# Mutating a nanobody against an ArnR1-like winged helix protein

The target was an ArnR1-like winged helix-turn-helix domain-containing protein from Nitrososphaerota.

Target sequence: MQREEKVRNRSKLDIIYDILASATGGVRKTHIMSRANLSSEQMNFYFNTLLHHSLLDAEKDSDDNLVYRTTQKGIKFLHCCAQIKSLIAPIVKVRTQGELLFL

Starting nanobody, numbered sequentially: QVQLQESGGGLVQAGGSLRLSCAASGRTSLINAVGWFRQAPGKEREFVAAINMLDGSTNYADSVKGRFTISRDNAKNTVYLQMNSLKPEDTAVYYCAAAVLLPGFRLTPYWGQGTQVTVSS

Backbone model:
Amino acid sequence: MQREEKVRNRSKLDIIYDILASATGGVRKTHIMSRANLSSEQMNFYFNTLLHHSLLDAEKDSDDNLVYRTTQKGIKFLHCCAQIKSLIAPIVKVRTQGELLFL
Amino acid sequence: QVQLQESGGGLVQAGGSLRLSCAASGRTSLINAVGWFRQAPGKEREFVAAINMLDGSTNYADSVKGRFTISRDNAKNTVYLQMNSLKPEDTAVYYCAAAVLLPGFRLTPYWGQGTQVTVSS
């Protein structure tokens, strides 16, 4: 029977977003796995997908270590996701504390 | 990760104009939107204008519509607020805010330090 999905399963879109947002400064694979709470199997699937579509690039740092960086296409992907979410966001209100402001 | 610096405030007579600047540094590619807010003494901070960095769409508070224009220069990572036909009730500290993309589909505001605008009658 279908499980209640509201309890903490992340959608594929959520996972892709988190990987791309975490890698904007260039990060090692293990850092992304830890930050995005990914299994090795999830990591392989999503990294292959993101590299294939050029949302993520692999590069070498000055110590010849492999790092992954979100591309300009990947940055655009992040902004498009935010725009979709803004279609259902409340109208921006000014608050002093305790509330997220959507502009 | 994102720093904002406002400039361009000052003293101006009613009916005059000022142009505010909000310069962004740091991880500016993650800025989704920039807005201007203002706070007069004894009042709550209120929304003035905002621009979406993806599509350039703008929104204005009713009290400034037709008098203020928000715009951007992406090459300089700067957002402007052109304020025309200024009134004494526009007197306030003006703050820019950048909505920055974070993991978990979150948008968090980063605020500048503010610039004083004083409109004398």
């Amino acid at each position: 029977m279908q499980r209640e999905e509201k309890v903490r399963n992340r959608s594929k879109l959520d996972i892709i977003y988190d990987i791309l947002a975490s890698a904007t400064g260039g990060v090692r694979k293990t850092h992304i796995m830890s930050r995005a709470n990914l299994s090795s199997e999830q990591m392989n699937f999503y990294f292959n997908t993101l590299l294939h579509h050029s949302l993520l690039d692999a590069e070498k740092d000055s110590d010849d270590n492999l790092v992954y960086r979100t591309t300009q296409k990947g940055i655009k992907f992040l902004h498009c996701c935010a725009q979709i979410k803004s279609l259902i966001a409340p109208i921006v209100k000014v608050r002093t504390q305790g509330e997220l402001l959507f502009l | 990760q994102v720093q904002l610096q406002e400039s361009g405030g000052g003293l101006v007579q009613a009916g005059g104009s000022l142009r505010l600047s909000c310069a962004a540094s740091g991880r500016t590619s993650l800025i989704n939107a920039v807005g201007w807010f203002r706070q007069a003494p004894g009042k709550e901070r209120e929304f003035v204008a905002a621009i979406n960095m993806l599509d350039g769409s703008t929104n204005y508070a009713d009290s400034v519509k037709g008098r203020f224009t928000i715009s951007r220069d992406n090459a300089k990572n700067t957002v402007y607020l052109q304020m025309n036909s200024l009134k004494p009730e526009d007197t306030a500290v003006y703050y820019c805010a950048a909505a920055v993309l974070l993991p978990g589909f979150r948008l968090t505001p980063y605020w500048g330090q503010g610039t004083q605008v004083t409109v004398s009658s």

All structures and binding outcomes here were computed by a structure prediction model, and none was measured experimentally.

## The binder's loops along the target's helices

The first mutant changed valine 34 to methionine in CDR1 and leucine 54 to asparagine in CDR2, and it scored about level with the start. Neither side chain at 34 engaged the target steadily. Leu54 had rested against target His79, Cys80 and Gln83, whereas Asn54 touched only His79, forming a hydrogen bond. Hydrogen bonds lost elsewhere may have offset that new one. The start remained the working design.

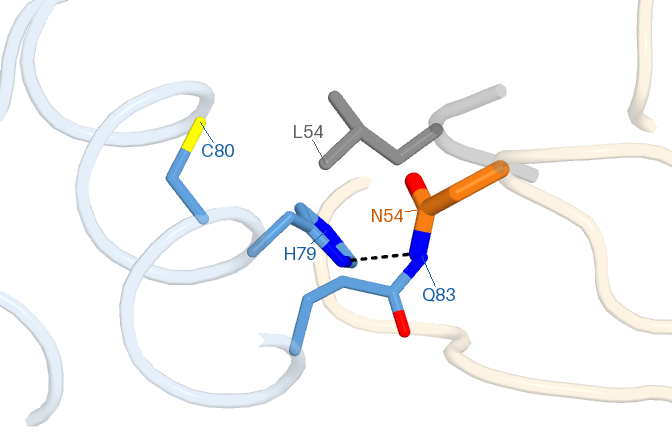
Leucine 54 to asparagine, with the old side chain gray, the new one orange, and target His79, Cys80 and Gln83 blue. In every panel, a dashed line is a polar contact in that particular model; a bond that most other predictions lack is treated as absent in the text.

Isoleucine 31 to tyrosine in CDR1, with proline 103 to methionine in CDR3, had a strongly negative predicted effect. Ile31 had grazed target His79, and Pro103 had sat against target Ala21. The mutant could not be placed reliably, so its contacts offered no explanation.

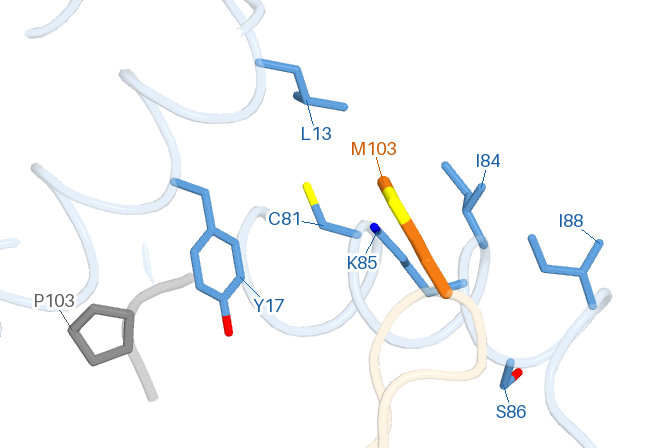
Proline 103 to methionine, overlaid on the earlier pose, with target Tyr17, Cys81 and Lys85.

Arginine 27 to tyrosine and isoleucine 31 to serine, both in CDR1, scored below the working design. Replacing Arg27 may have cost its hydrogen bond to target Thr24, but the new arrangement was too uncertain to tell.

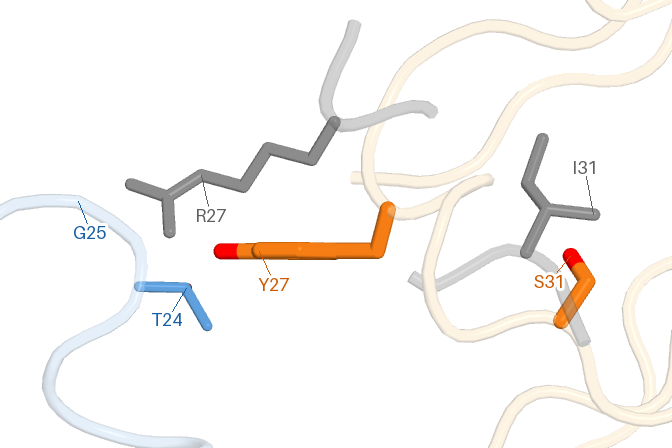
Arginine 27 to tyrosine and isoleucine 31 to serine, with target Thr24 and Gly25.

A mutant combining serine 29 to leucine in CDR1 with arginine 106 to glycine in CDR3 was inferior by the score. Ser29 had made a backbone hydrogen bond to target His79, while Arg106 had brushed target Tyr17. Glycine might have loosened CDR3, though no dependable complex emerged to support this.

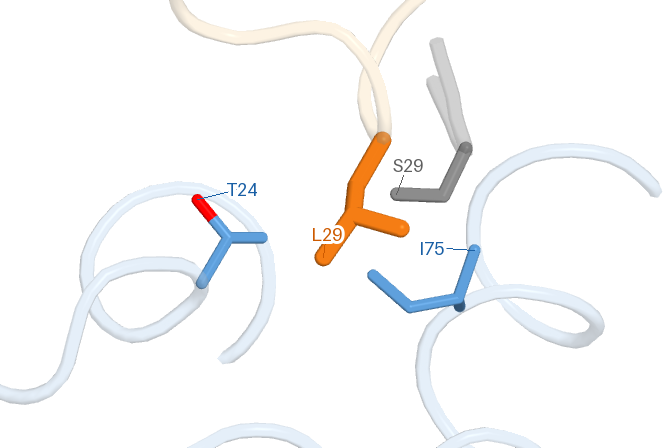
Serine 29 to leucine, with target Thr24 and Ile75.

For alanine 33 to leucine in CDR1 and leucine 101 to threonine in CDR3, the predicted effect was negative. Ala33 had touched target Leu103, and binder Leu101 had leaned on target Leu78 and His79. Polar threonine may have suited that patch less well, but the mutant's placement was unresolved.

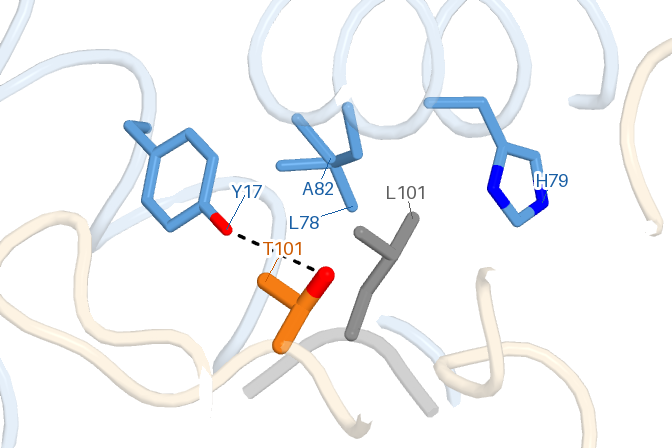
Leucine 101 to threonine, with target Leu78 and His79.

## CDR3 near target Ala21 and Leu78

Proline 103 to leucine alone left the score essentially unchanged and was not kept. The side chain traded contact with target Ala21 for Asp18 and Arg35, charged neighbours that probably offered a hydrophobic residue little advantage.

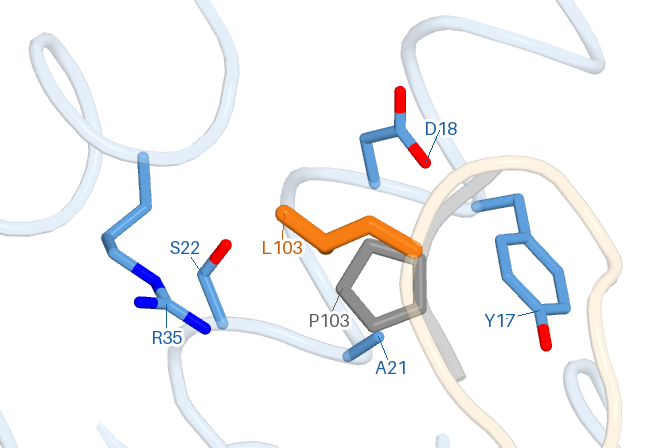
Proline 103 to leucine, with target Asp18, Ala21 and Arg35.

Leucine 101 to proline scored above the start and entered the working design. Proline preserved the packing against target Leu78 and His79. In CDR1, Ser29 gained a hydrogen bond to target Gln72 and Leu30 reached target Ile75, although Arg27 lost its bond to target Thr24 and approached the target's similarly charged Arg69. Proline restricts the backbone, so it may have steadied CDR3 while still supplying a nonpolar surface.

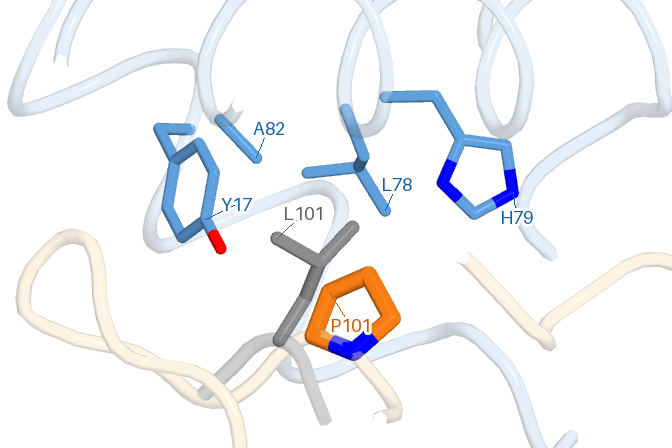
Leucine 101 to proline, with target Tyr17, Leu78 and His79.

Alanine 99 to valine with proline 103 to leucine, both in CDR3, scored far below the new working design. Ala99 had lacked a steady partner, Pro103 had lain against target Asp18 and Ala21, and the mutant found no convincing orientation. Because leucine at 103 had been tolerated earlier, valine was the likelier cause, although that tolerance predated Pro101.

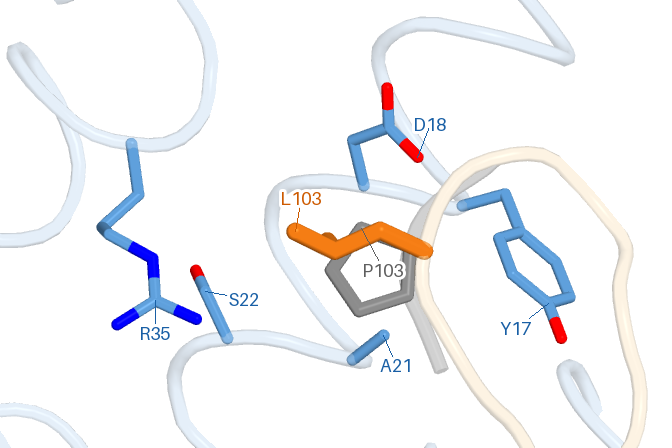
Proline 103 to leucine, with target Asp18, Ala21 and Ser22.

Changing leucine 30 to phenylalanine in CDR1 and proline 103 to threonine gave a mutant far inferior by the score. Leu30 had fitted against target Thr24 and Ile75, and Pro103 against target Asp18 and Ala21. Either fit could have suffered, but the modelled complex was too doubtful to show which.

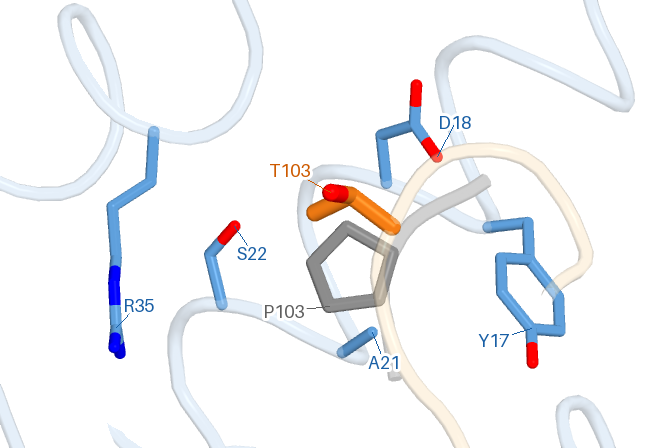
Proline 103 to threonine, with target Asp18, Ala21 and Arg35.

## Around target Tyr17 and the C-terminal tail

Alanine 33 to arginine in CDR1 and phenylalanine 105 to alanine in CDR3 had a positive predicted effect, and both were carried forward. Ala33 had by then no steady contact, whereas the long Arg33 reached Phe102 in the target's tail. Phe105 had covered target Leu13, Asp14, Tyr17, Cys81 and Lys85, while Ala105 only skimmed Tyr17. Binder Asn52 also gained a hydrogen bond to target Gln83. The new contacts may have outweighed the lost aromatic packing, but neither mutation was tested alone.

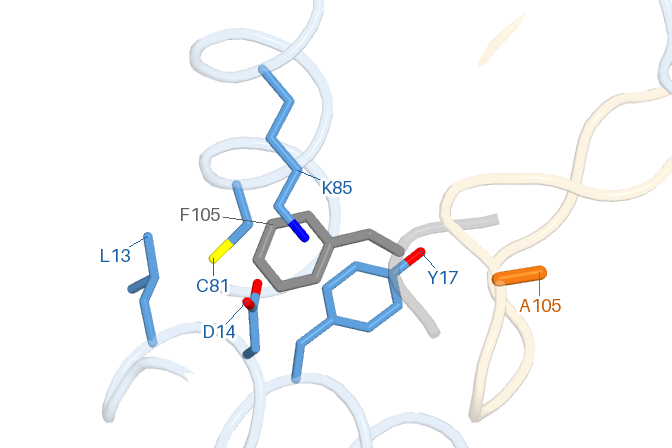
Phenylalanine 105 to alanine, with target Leu13, Tyr17 and Lys85.

With alanine 99 to threonine and leucine 102 to tyrosine in CDR3, the next mutant scored far below the working design. Ala99 had come to rest against target Phe102, and binder Leu102 had lightly touched target Tyr17 and Ala21. Crowding by the larger residues was plausible, though no trustworthy structure confirmed it.

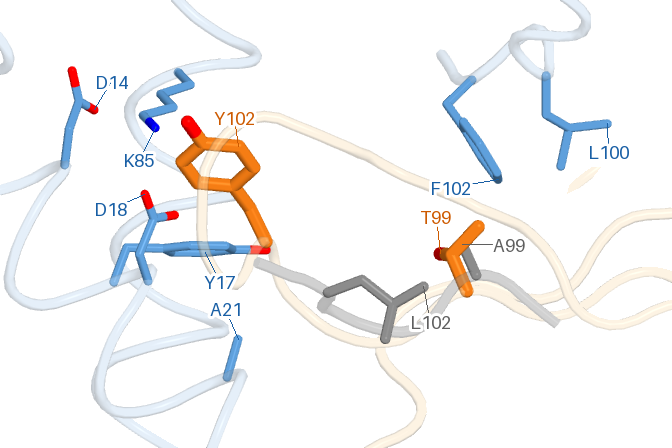
Leucine 102 to tyrosine and alanine 99 to threonine, overlaid on the earlier pose, with target Tyr17, Ala21 and Phe102.

Asparagine 59 to phenylalanine in CDR2, paired with leucine 107 to serine in CDR3, was greatly inferior by the score. Position 59 went from grazing target Leu103 to packing against Ile91, and position 107 moved its faint contact from target Tyr17 to Phe102. Binder Asn32 and Asn52 lost their hydrogen bonds to target His79 and Gln83, which the new packing apparently could not replace.

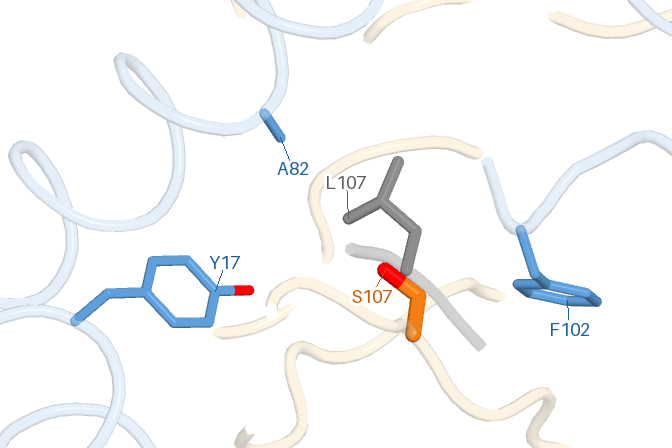
Leucine 107 to serine, with target Tyr17, Ala82 and Phe102.

## CDR1 beside the target's Thr24 loop

Arginine 27 to glutamine in CDR1, with serine 57 to isoleucine in CDR2, proved superior by the score, and both joined the working design. Arg27 had only brushed target Thr24 and Gly25, whereas Gln27 formed a hydrogen bond to the Thr24 backbone. A shorter, neutral side chain may have suited this loop. Position 57 made no lasting contact before or after, but a contribution from it could not be excluded.

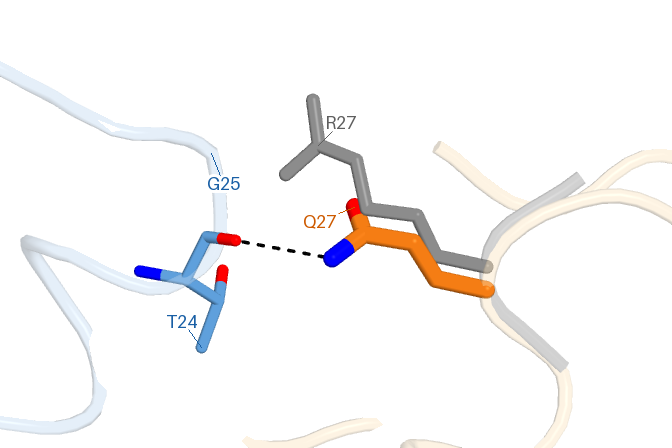
Arginine 27 to glutamine, with target Thr24 and Gly25.

## CDR3 between the target's helices and tail

The predicted effect of alanine 99 to valine plus leucine 102 to glycine was strongly negative. Val99 lost alanine's contact with target Phe102, while Gly102 still grazed target Tyr17 and Ala21 but no longer Arg35. The backbone hydrogen bonds from binder Ala105 and Arg106 to target Asp18 and Tyr17 disappeared, suggesting a change in loop shape.

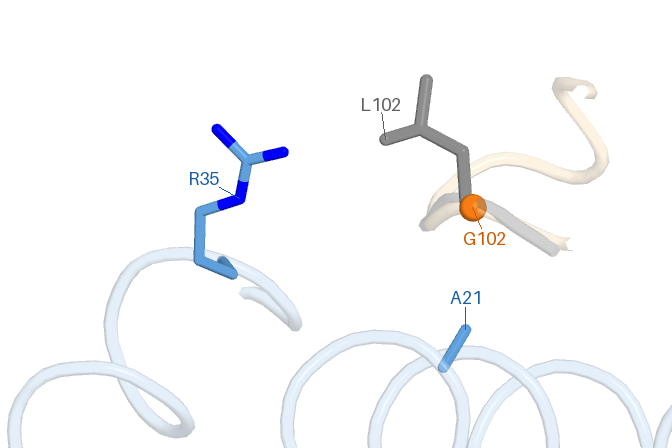
Leucine 102 to glycine, with target Ala21 and Arg35.

At the base of CDR3, alanine 97 to phenylalanine and threonine 108 to glutamine scored far below the working design. Position 97 exchanged a slight touch on target Phe102 for packing against target Leu101, and position 108 newly grazed target Leu100. The binder shifted, gaining further tail contacts but losing others with target Gln72, His79 and Gln83. That helix seemed to matter more than extra contact with the tail.

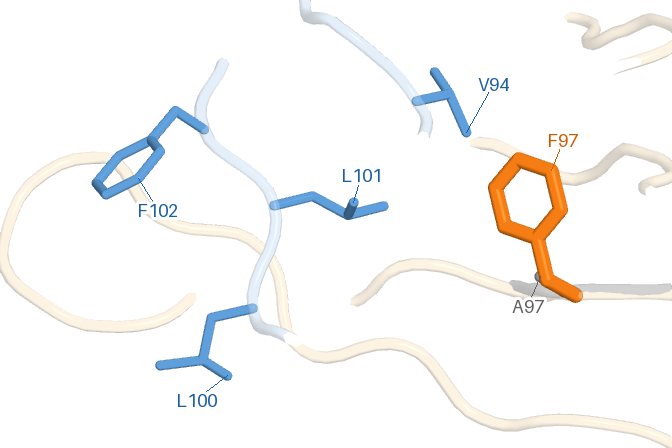
Alanine 97 to phenylalanine, with target Leu100, Leu101 and Phe102.

Asparagine 32 to phenylalanine in CDR1 and glycine 104 to arginine in CDR3 had a large negative predicted effect. Phe32 lay against target His79 and Ala82 but lacked asparagine's hydrogen bond to His79. Arg104 kept the backbone bond to target Asp18 while bringing positive charge near target Arg10, and the neighbouring bonds from binder Ala105 and Arg106 were lost. Both repulsion and missing hydrogen bonds could have contributed.

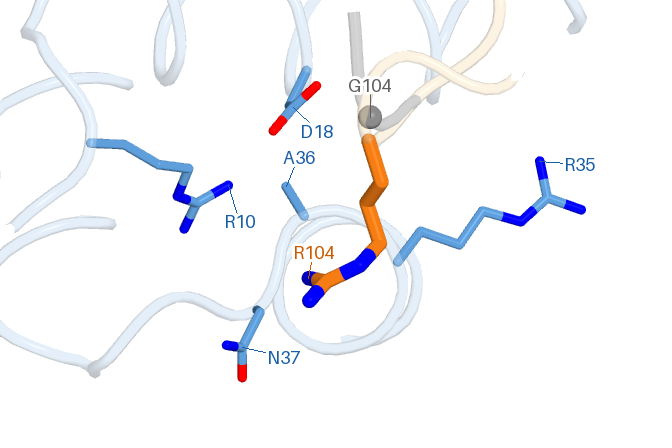
Glycine 104 to arginine, with target Arg10, Asp18 and Arg35.

Arginine 33 to histidine with proline 101 to isoleucine was far inferior by the score. Arg33 had lain against target Phe102 and Leu103 and hydrogen-bonded to the latter's backbone, whereas the shorter His33 scarcely reached Leu103. Ile101 kept proline's partners and added target Tyr17, yet CDR1 lost contacts with target Thr24, Gln72 and Ile75. Those with Gln72 and Ile75 had arrived with Pro101, consistent with proline helping to position the neighbouring loop.

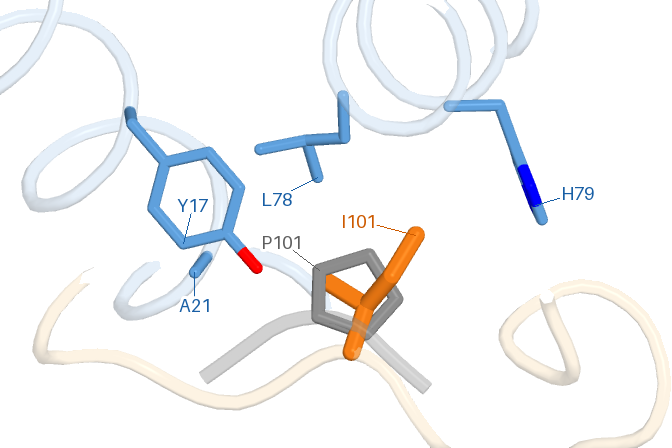
Proline 101 to isoleucine, with target Tyr17, Leu78 and His79.

## The whole interface

The best design carried arginine 27 to glutamine, alanine 33 to arginine, serine 57 to isoleucine, leucine 101 to proline and phenylalanine 105 to alanine. It scored far above the start, and its interface was predicted with moderate confidence.

Final sequence: QVQLQESGGGLVQAGGSLRLSCAASGQTSLINRVGWFRQAPGKEREFVAAINMLDGITNYADSVKGRFTISRDNAKNTVYLQMNSLKPEDTAVYYCAAAVPLPGARLTPYWGQGTQVTVSS

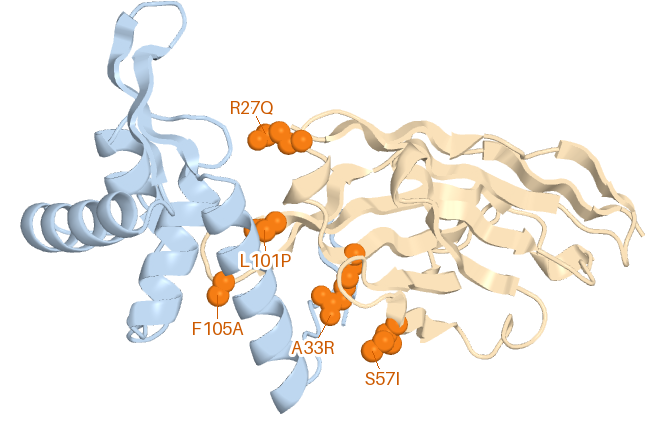
The final complex, with the target pale blue, the binder pale orange and the mutated side chains as orange spheres.

Along the target helix bearing Gln72, His79 and Gln83, the predictions favored compact hydrogen-bonding binder residues: Ser29, Asn32, Asn52 and Asp55. Binder Leu30, Leu54 and Pro101 supplied nonpolar packing there, with Pro101 the only improvement isolated by a single mutation. At target Thr24, the favored design offered neutral Gln27.

On the target's Tyr17 and Asp18, the predictions favored backbone hydrogen bonds from binder Gly104, Ala105 and Arg106, with Pro103 packed nearby and no need for an aromatic ring at 105. At the tail, they favored the binder's long Arg33, small Ala99 and aromatic Phe37 around target Phe102, and its Pro109 and Trp111 against target Leu100.

The changes to avoid, inferred from paired mutations, were branched residues at binder position 99, bulk at 97, positive charge near target Arg10, and added hydrophobic contact that came at the expense of hydrogen bonds to the target's helices.